# A nanobody against a 2OG-Fe(II) oxygenase

The starting design was a 124-residue nanobody modelled against a 2OG-Fe(II) oxygenase from Enterobacteriaceae.

Target sequence, possibly one domain of the protein: MVAHKLISGDKIKIHNDFIEGQESHRILFHFNKNWKEENGGYFMIFSKDEPESLEKIIPPLHGSVQGFEISQNSHHAVSQVYDFERYTVIYSFYRKGNENI

Starting nanobody: QVQLVESVGGLVQPGDSLRLSCAASGPYFSNQYMAWFRQVPGKEREFVSHINRDGNTNYADSVEGRFTISRDSAKRTVYLQMNTLAPEDTAAYYCAAGFNMDTSLVKPKDYYSWGQGTLVTVSS

The predicted pose of the binder on its target:
């Protein structure tokens, strides 16, 4: 479990987090009381490592949850944050027998 | 997700002005970069201008000083005021929307949503 914070001006470029034999699934919990659309920090999902391939835009609403598989194709990003402190708690999961414990 | 519709373009003479508008629908207008690109047949789309949510603008060198991008959040509309038009400005003009994810936002592939395009013809 990792707590993650982004502040005004922060953003995360497209990436997939994939490392063979490591994390297989991730769940994000957002804790963003009073978040508004103008604050940005959208969780974004892409089909390719290209901004034009954007498929989903998910606001980081307080109490919302996103889960996804980590693979070579799990392209995702966070849009720029404005005038806000964006909090996310991250749970990482591993395939049975591939855990690096 | 966001849908973009450009105004009708036009046929004008050198030195004329023309104003394009782009109406946006969807929940994310207030946070996106809005941009104009243009394309001459047989060539790649060329960056014209963009504007961020805070009103900060950027222009291609070929149009700086003649073109002005602006946005109206209440009307969910972005504008391109084109002054002192010349034959080399003849192109299809496209409105685009994108997010800042550590990209320059001056390339077509930096944008995820596009209008249908509108033709501007400056007579030679």
């Amino acid at each position: 479990m990792v707590a993650h914070k982004l502040i005004s001006g922060d953003k995360i470029k497209i990436h997939n987090d994939f490392i063979e034999g490591q994390e297989s699934h991730r769940i994000l919990f957002h804790f963003n009381k009073n978040w508004k659309e103008e604050n940005g920090g959208y969780f974004m999902i892409f089909s390719k490592d290209e901004p034009e391939s954007l498929e989903k835009i998910i606001p980081p609403l307080h109490g919302s949850v996103q889960g996804f598989e980590i693979s070579q194709n799990s392209h995702h990003a966070v849009s720029q944050v404005y005038d806000f402190e964006r909090y996310t708690v991250i749970y990482s999961f591993y395939r049975k027998g591939n855990e690096n414990i | 997700q966001v849908q973009l519709v450009e105004s009708v373009g036009g046929l004008v003479q050198p030195g004329d002005s023309l104003r394009l508008s782009c109406a946006a629908s969807g929940p994310y207008f207030s946070n996106q970069y809005m941009a104009w690109f243009r394309q001459v047949p047989g060539k790649e789309r060329e960056f014209v201008s963009h504007i961020n949510r805070d009103g900060n603008t950027n222009y291609a060198d070929s149009v700086e000083g003649r073109f002005t991008i602006s946005r109206d959040s209440a009307k969910r509309t972005v504008y391109l005021q084109m002054n002192t038009l010349a034959p080399e400005d003849t192109a299809a003009y496209y409105c685009a929307a994108g997010f800042n994810m550590d990209t320059s936002l001056v390339k077509p592939k930096d944008y995820y949503s596009w209008g249908q395009g509108t033709l501007v013809t400056v007579s030679s």

Numbering is sequential along each chain and follows no antibody scheme. Structures and outcomes were computed rather than measured, each effect coming from a comparison of predicted interfaces.

All three binding loops touched the target. In CDR3, Phe99 lay against target Tyr42, Met44, Leu54, Ile57 and Ser79, while binder Met101 occupied a hydrophobic patch formed by target Ile14, Met44, Phe46, Pro51 and Ala77. Binder Asn100, Asp102, Lys109 and Tyr112 added surrounding contacts. CDR1 contributed Tyr28, Ser30 and Asn31, and CDR2 contributed Arg53.

Each variant was built on and compared with the best design so far, called the reference.

## 1. Tyrosine 112 to leucine

With leucine replacing tyrosine 112, the predicted interface was likely worse than the reference's. The tyrosine had rested against target Glu52, Leu54 and Ile57, whereas leucine reached only Pro51 and Leu54. A backbone hydrogen bond between binder Lys109 and target Glu52 also disappeared, suggesting that the broad ring helped seat CDR3.

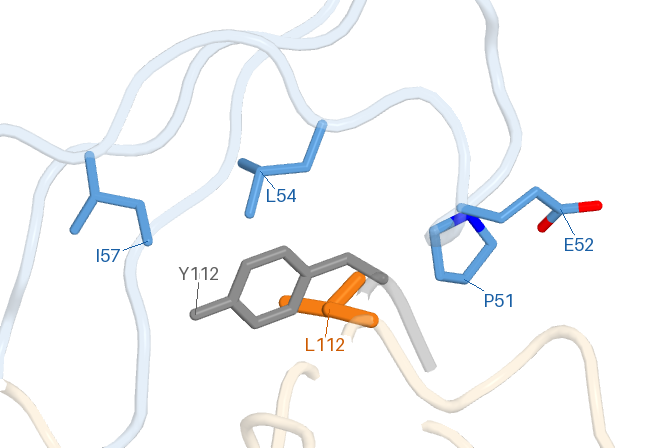
Tyrosine 112 to leucine, with the old side chain gray, the new one orange, and target Pro51, Glu52, Leu54 and Ile57 blue. In every panel, a dashed line is a polar contact in that particular model; the description keeps to bonds found in a majority of the models.

## 2. Arginine 53 to serine, aspartate 110 to threonine

These replacements produced a large loss in predicted binding. Arginine had hydrogen-bonded to the backbone of target Glu38, lain against Tyr82 and formed a salt bridge with Asp83; serine merely grazed Tyr82. Binder position 110 only brushed target Pro51, before and after. The arginine's contacts were the most visible loss, but either replacement could have been responsible.

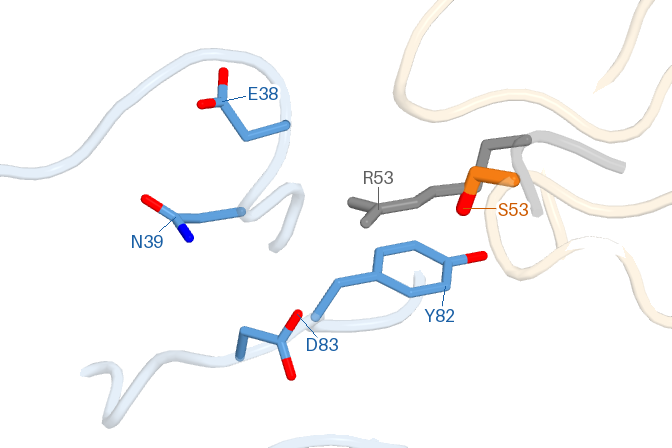
Arginine 53 to serine, with target Glu38, Asn39, Tyr82 and Asp83.

## 3. Aspartate 110 to isoleucine

Once isoleucine replaced aspartate 110, the nanobody was predicted to be a much weaker binder. Aspartate had scarcely met target Pro51, and the variant could not be placed reliably, so contacts offered no explanation. The aspartate may have supported the shape of CDR3, and its removal may also have hurt variant 2.

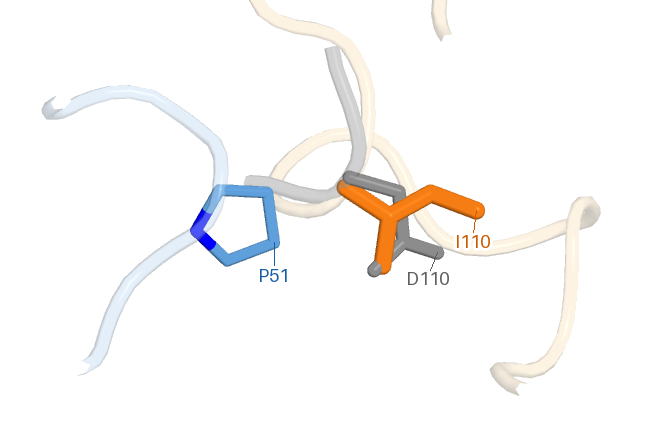
Aspartate 110 to isoleucine, with target Pro51.

## 4. Tyrosine 28 to phenylalanine, asparagine 100 to threonine

This pair was a computed regression from the reference. Phenylalanine preserved the packing against target Tyr42 and Ile57. Threonine touched target Lys11 and Gln80 but lacked both of asparagine's hydrogen bonds to Gln80, and the salt bridge from binder Arg53 to target Asp83 vanished. Threonine's branching near the backbone may have disturbed the loop, although neither replacement was tested alone.

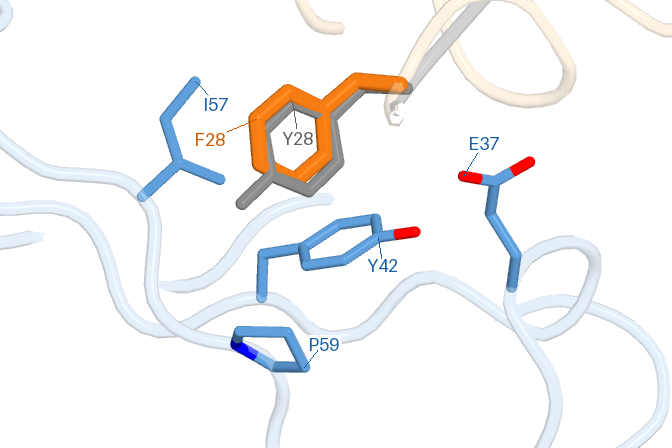
Tyrosine 28 to phenylalanine, with target Glu37, Tyr42, Ile57 and Pro59.

## 5. Arginine 53 to leucine, asparagine 100 to glutamine

Against the reference, the predicted outcome was a wash. Leucine stayed against target Tyr82 but gave up arginine's polar bonds. Glutamine kept the backbone hydrogen bond with target Gln80, and the backbone of binder Tyr28 gained one to target Glu37. The salt bridge therefore seemed dispensable here, though the other changes may have compensated.

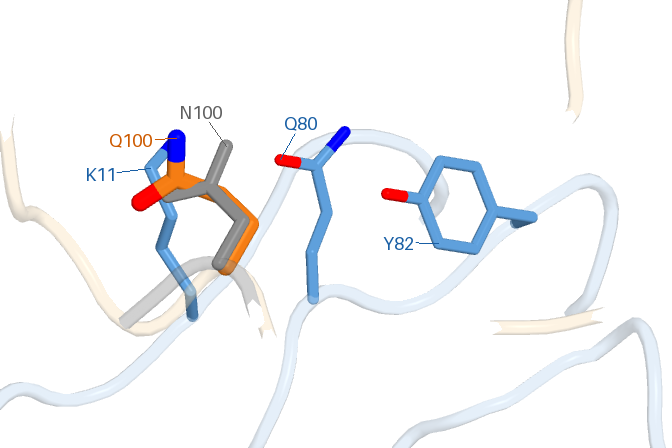
Asparagine 100 to glutamine, with target Lys11, Gln80 and Tyr82.

## 6. Methionine 101 to isoleucine

This replacement was predicted to stabilize binding. Isoleucine retained target Ile14, Met44, Phe46, Pro51 and Ala77 as partners and added Ser79. Binder Asn31 moved its hydrogen bond from the backbone of target Glu38 to that of Gly40, and binder Asp102 reached target Lys13. A branched, less flexible side chain plausibly fitted the hydrophobic patch more snugly. This variant became the reference.

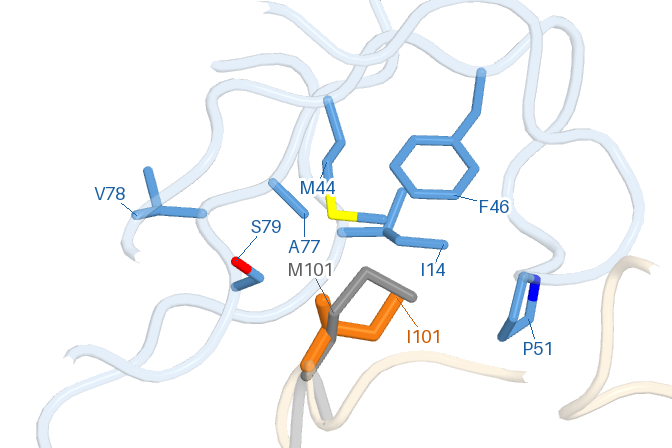
Methionine 101 to isoleucine, with target Ile14, Met44, Phe46, Pro51, Ala77 and Ser79.

## 7. Tyrosine 33 to proline, isoleucine 101 to methionine

The modelled interface for this pair was likely worse than the reference's. Neither residue at binder position 33 held a lasting target contact, while the restored methionine lost target Ile14 and Ser79. Undoing the previous gain could account for the result, leaving proline's effect uncertain.

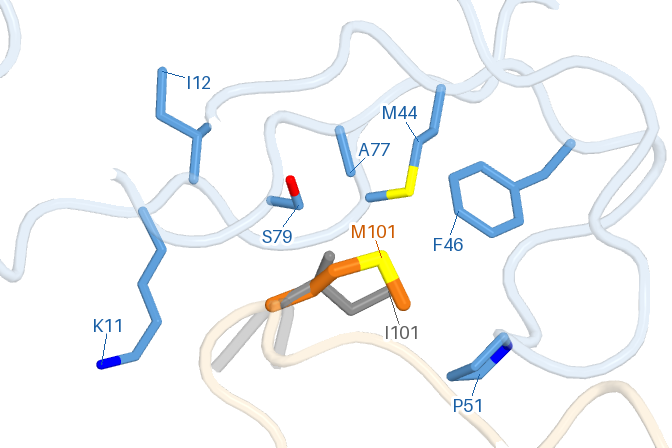
Isoleucine 101 to methionine, with target Met44, Phe46, Pro51, Ala77 and Ser79.

## 8. Asparagine 100 to leucine, tyrosine 111 to leucine

Introduced into the reference, the two leucines caused a large loss in predicted binding. Binder Leu100 kept the backbone bond with target Gln80, but its nonpolar side chain could not supply asparagine's additional hydrogen bond. Binder position 111 only skimmed target Glu52 in either form. Elsewhere, binder Phe99 lost target Leu54. CDR3 may have shifted, but the cost could not be assigned to either leucine.

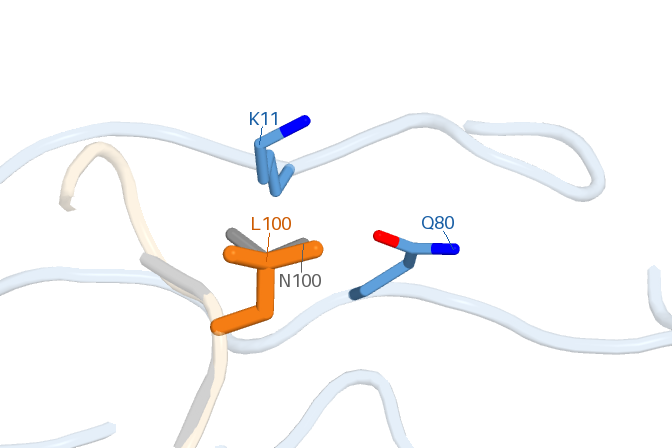
Asparagine 100 to leucine, with target Lys11 and Gln80.

## 9. Tyrosine 33 to isoleucine

With this replacement, the nanobody was expected to bind neither more tightly nor more weakly. Neither side chain engaged the target consistently. Binder Tyr28 gained hydrogen bonds to target Glu37 and Ile57, while binder Asp102 lost target Lys13, apparently with little net effect. The replacement was not kept.

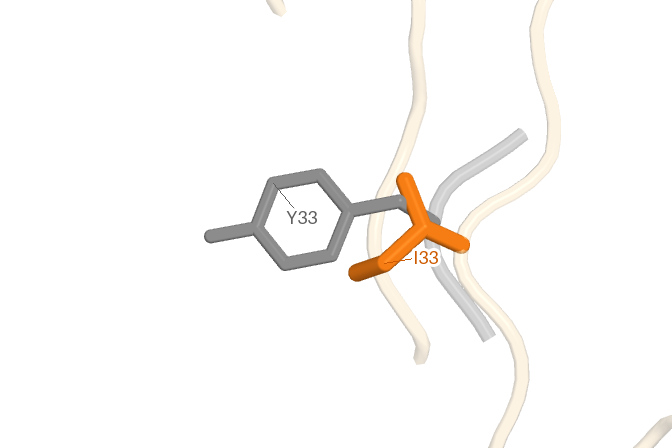
Tyrosine 33 to isoleucine, with no target residue near enough to draw.

## 10. Glycine 98 to alanine, lysine 107 to arginine

Together these were a predicted improvement on the reference. Neither CDR3 position held a persistent target contact before or after, and contacts with target Glu38 and Lys13 were lost elsewhere, so the interface did not explain the gain. Alanine restricts a backbone more than glycine and might have steadied the loop, but its contribution was not isolated. Both replacements were carried forward.

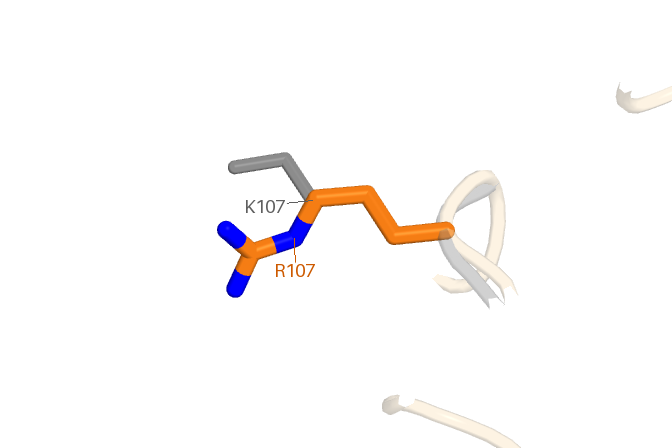
Lysine 107 to arginine, with no target residue near enough to draw.

## 11. Asparagine 100 to aspartate

The computed outcome for aspartate, compared with the new reference, was about even. It kept the backbone bond with target Gln80, lost the other hydrogen bond to that residue and formed a salt bridge with target Lys11. One polar interaction seemed to have been traded for another of similar worth.

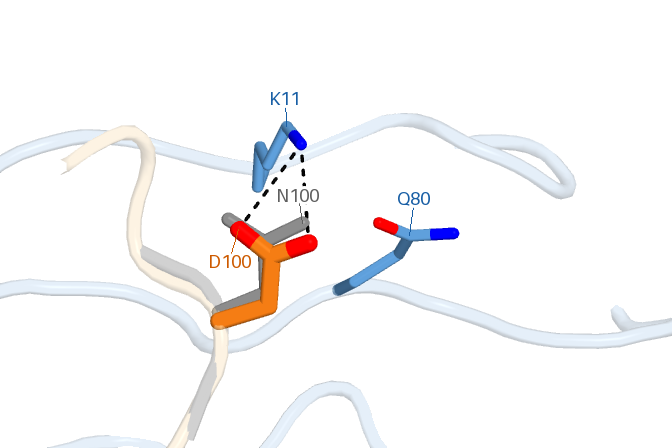
Asparagine 100 to aspartate, with target Lys11 and Gln80.

## 12. Isoleucine 101 to serine

Serine here was predicted to be strongly destabilizing for binding. It maintained none of isoleucine's contacts. Binder Phe99 picked up target Ile14 and Phe46 while leaving Tyr42 and Leu54, as though sliding toward the vacancy. A small polar side chain was probably unable to cover this hydrophobic surface.

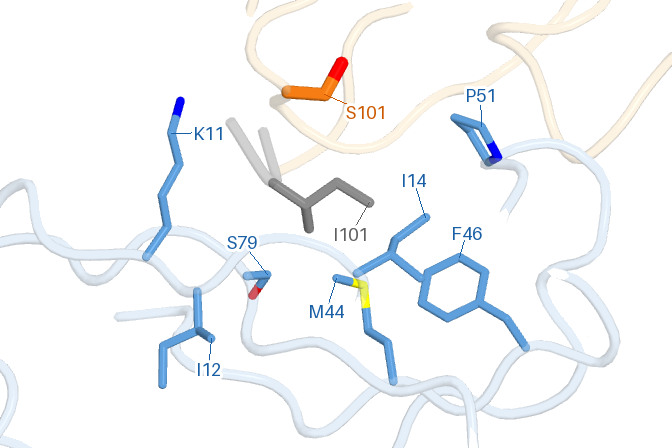
Isoleucine 101 to serine, with target Ile14, Met44, Phe46, Pro51 and Ser79.

## 13. Isoleucine 101 to valine, aspartate 110 to tyrosine

This pair's predicted interface was likely far worse than the reference's. Valine, one carbon smaller, kept target Met44, Ala77 and Ser79 but lost Ile14, Phe46 and Pro51. Tyrosine settled against target Pro51, which aspartate had only brushed. Both an underfilled patch and the missing aspartate were plausible causes, the latter supported by variant 3.

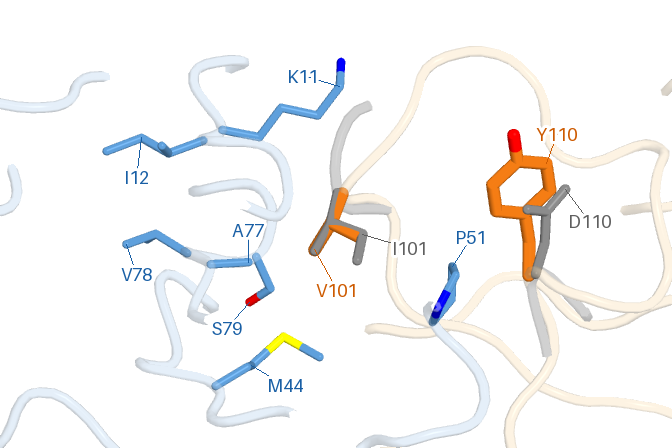
Isoleucine 101 to valine and aspartate 110 to tyrosine, with target Met44, Pro51, Ala77 and Ser79.

## 14. Asparagine 100 to methionine

Methionine produced essentially no net change in predicted binding. It lay against target Lys11 and Gln80 and preserved the backbone bond with Gln80, so asparagine's additional hydrogen bond appeared replaceable. Leucine had also kept the backbone bond in variant 8, suggesting that the loss there came from its branched shape or from replacing binder Tyr111.

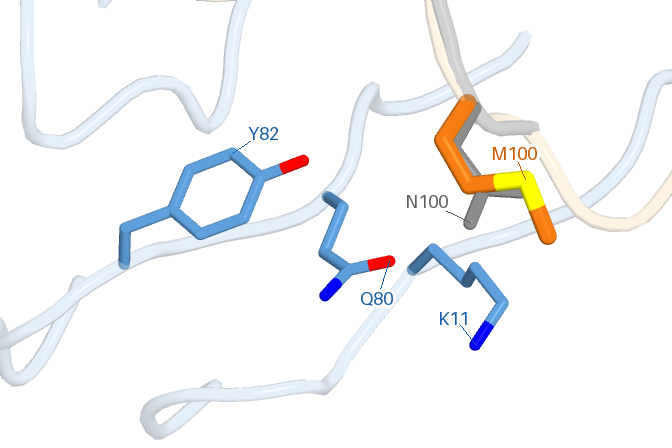
Asparagine 100 to methionine, with target Lys11, Gln80 and Tyr82.

## 15. Tyrosine 28 to leucine

Once leucine replaced tyrosine 28, the nanobody was modelled as a weaker binder. Leucine touched target Glu37, Tyr42 and Ile57, but the hydrogen bond from this position's backbone to Glu37, present in the reference, was gone. Binder Phe99 also lost target Leu54. A flat ring may have suited this surface better than an aliphatic chain.

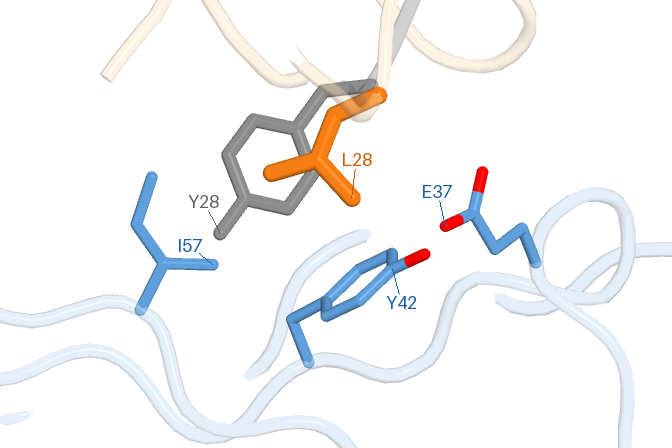
Tyrosine 28 to leucine, with target Glu37, Tyr42 and Ile57.

## 16. Tyrosine 33 to isoleucine

On the current reference, this replacement was a predicted improvement. Neither residue made a sustained target contact, and no change elsewhere explained the gain. The same replacement had been neutral in variant 9, before binder Ala98 and Arg107 arrived, so its effect may have depended on how CDR1 and CDR3 fitted together. This variant became the reference.

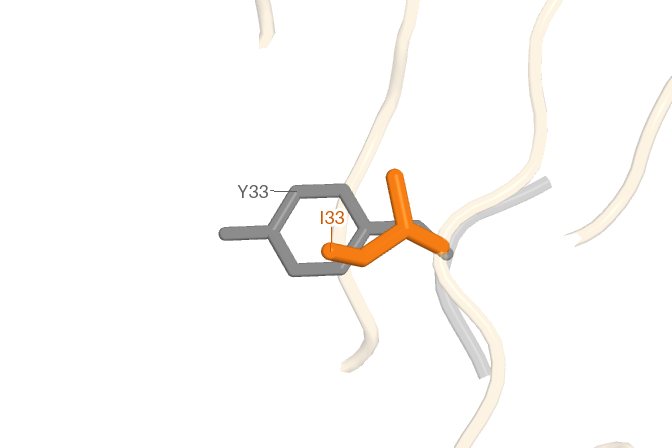
Tyrosine 33 to isoleucine, with no target residue close enough to appear.

## 17. Tyrosine 28 to valine

Relative to the reference, the expected binding outcome for valine was a loss. It retained the backbone hydrogen bond to target Glu37 and touched Glu37 and Tyr42, but fell short of Ile57. Since leucine had reached Ile57 and also fared worse, the shared shortcoming was probably the absence of the large aromatic side chain.

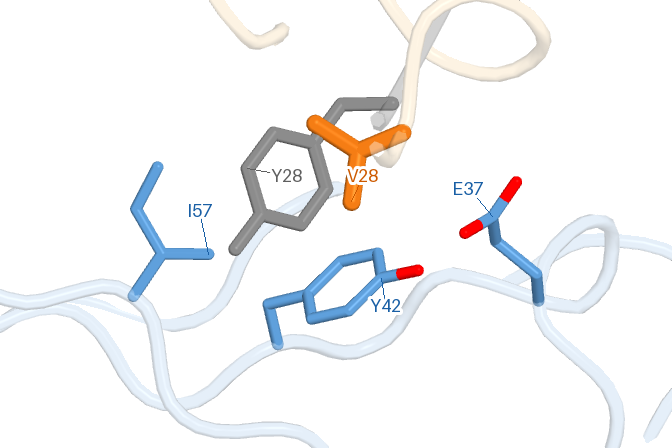
Tyrosine 28 to valine, with target Glu37, Tyr42 and Ile57.

## 18. Serine 30 to glycine, arginine 53 to histidine

This pair was computed to destabilize binding. Glycine gave up serine's contact with target Glu38. Histidine remained against target Tyr82 but made neither the hydrogen bond to Glu38 nor the salt bridge with Asp83. Variant 5 had tolerated losing those bonds, so the glycine or histidine's own fit may have mattered.

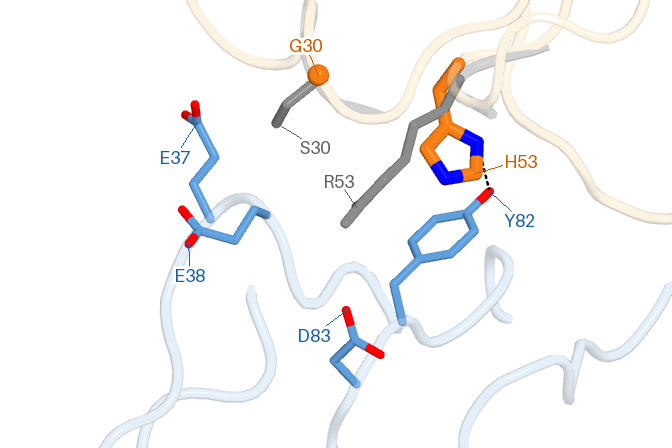
Serine 30 to glycine and arginine 53 to histidine, with target Glu37, Glu38, Tyr82 and Asp83.

## The resulting design

Variant 16 was the best overall, with predicted binding far better than the start's. It carried tyrosine 33 to isoleucine, glycine 98 to alanine, methionine 101 to isoleucine and lysine 107 to arginine.

Final sequence: QVQLVESVGGLVQPGDSLRLSCAASGPYFSNQIMAWFRQVPGKEREFVSHINRDGNTNYADSVEGRFTISRDSAKRTVYLQMNTLAPEDTAAYYCAAAFNIDTSLVRPKDYYSWGQGTLVTVSS

Its interface was confidently modelled and included a salt bridge from binder Arg107 to target Glu50, which had not been seen when the arginine was introduced.

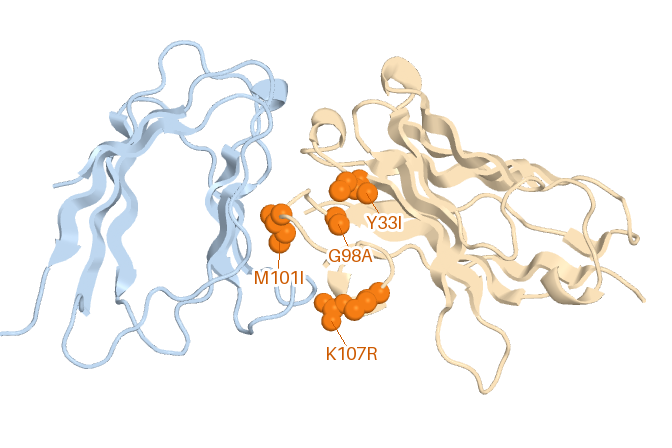
The final complex, with the target pale blue, the binder pale orange and side chains that differ from the start as orange spheres.

## What this target wants from a binder

The predictions favored a hydrophobic centre in CDR3. At binder position 101, isoleucine suited the patch around target Met44 and Phe46 better than methionine and far better than serine. Binder Phe99 packed broadly beside it, though it was never varied. On the flanks, the predictions preferred tyrosine at binder positions 28 and 112 to the smaller aliphatic residues tried.

Binder position 100 accepted asparagine, aspartate, methionine and, in a pair, glutamine, all retaining the backbone bond with target Gln80. Threonine and leucine there appeared only in losing pairs. At binder position 53, arginine bridged target Glu38, Tyr82 and Asp83; a pair containing leucine was tolerated, whereas pairs containing serine or histidine were not.

Positions with little target contact mattered too. The predictions favored binder Ala98 and Arg107 together, and Ile33 once they were present. They argued most strongly against a small polar residue at binder position 101 and against replacing binder Asp110, since every variant lacking that aspartate showed a large loss in predicted binding.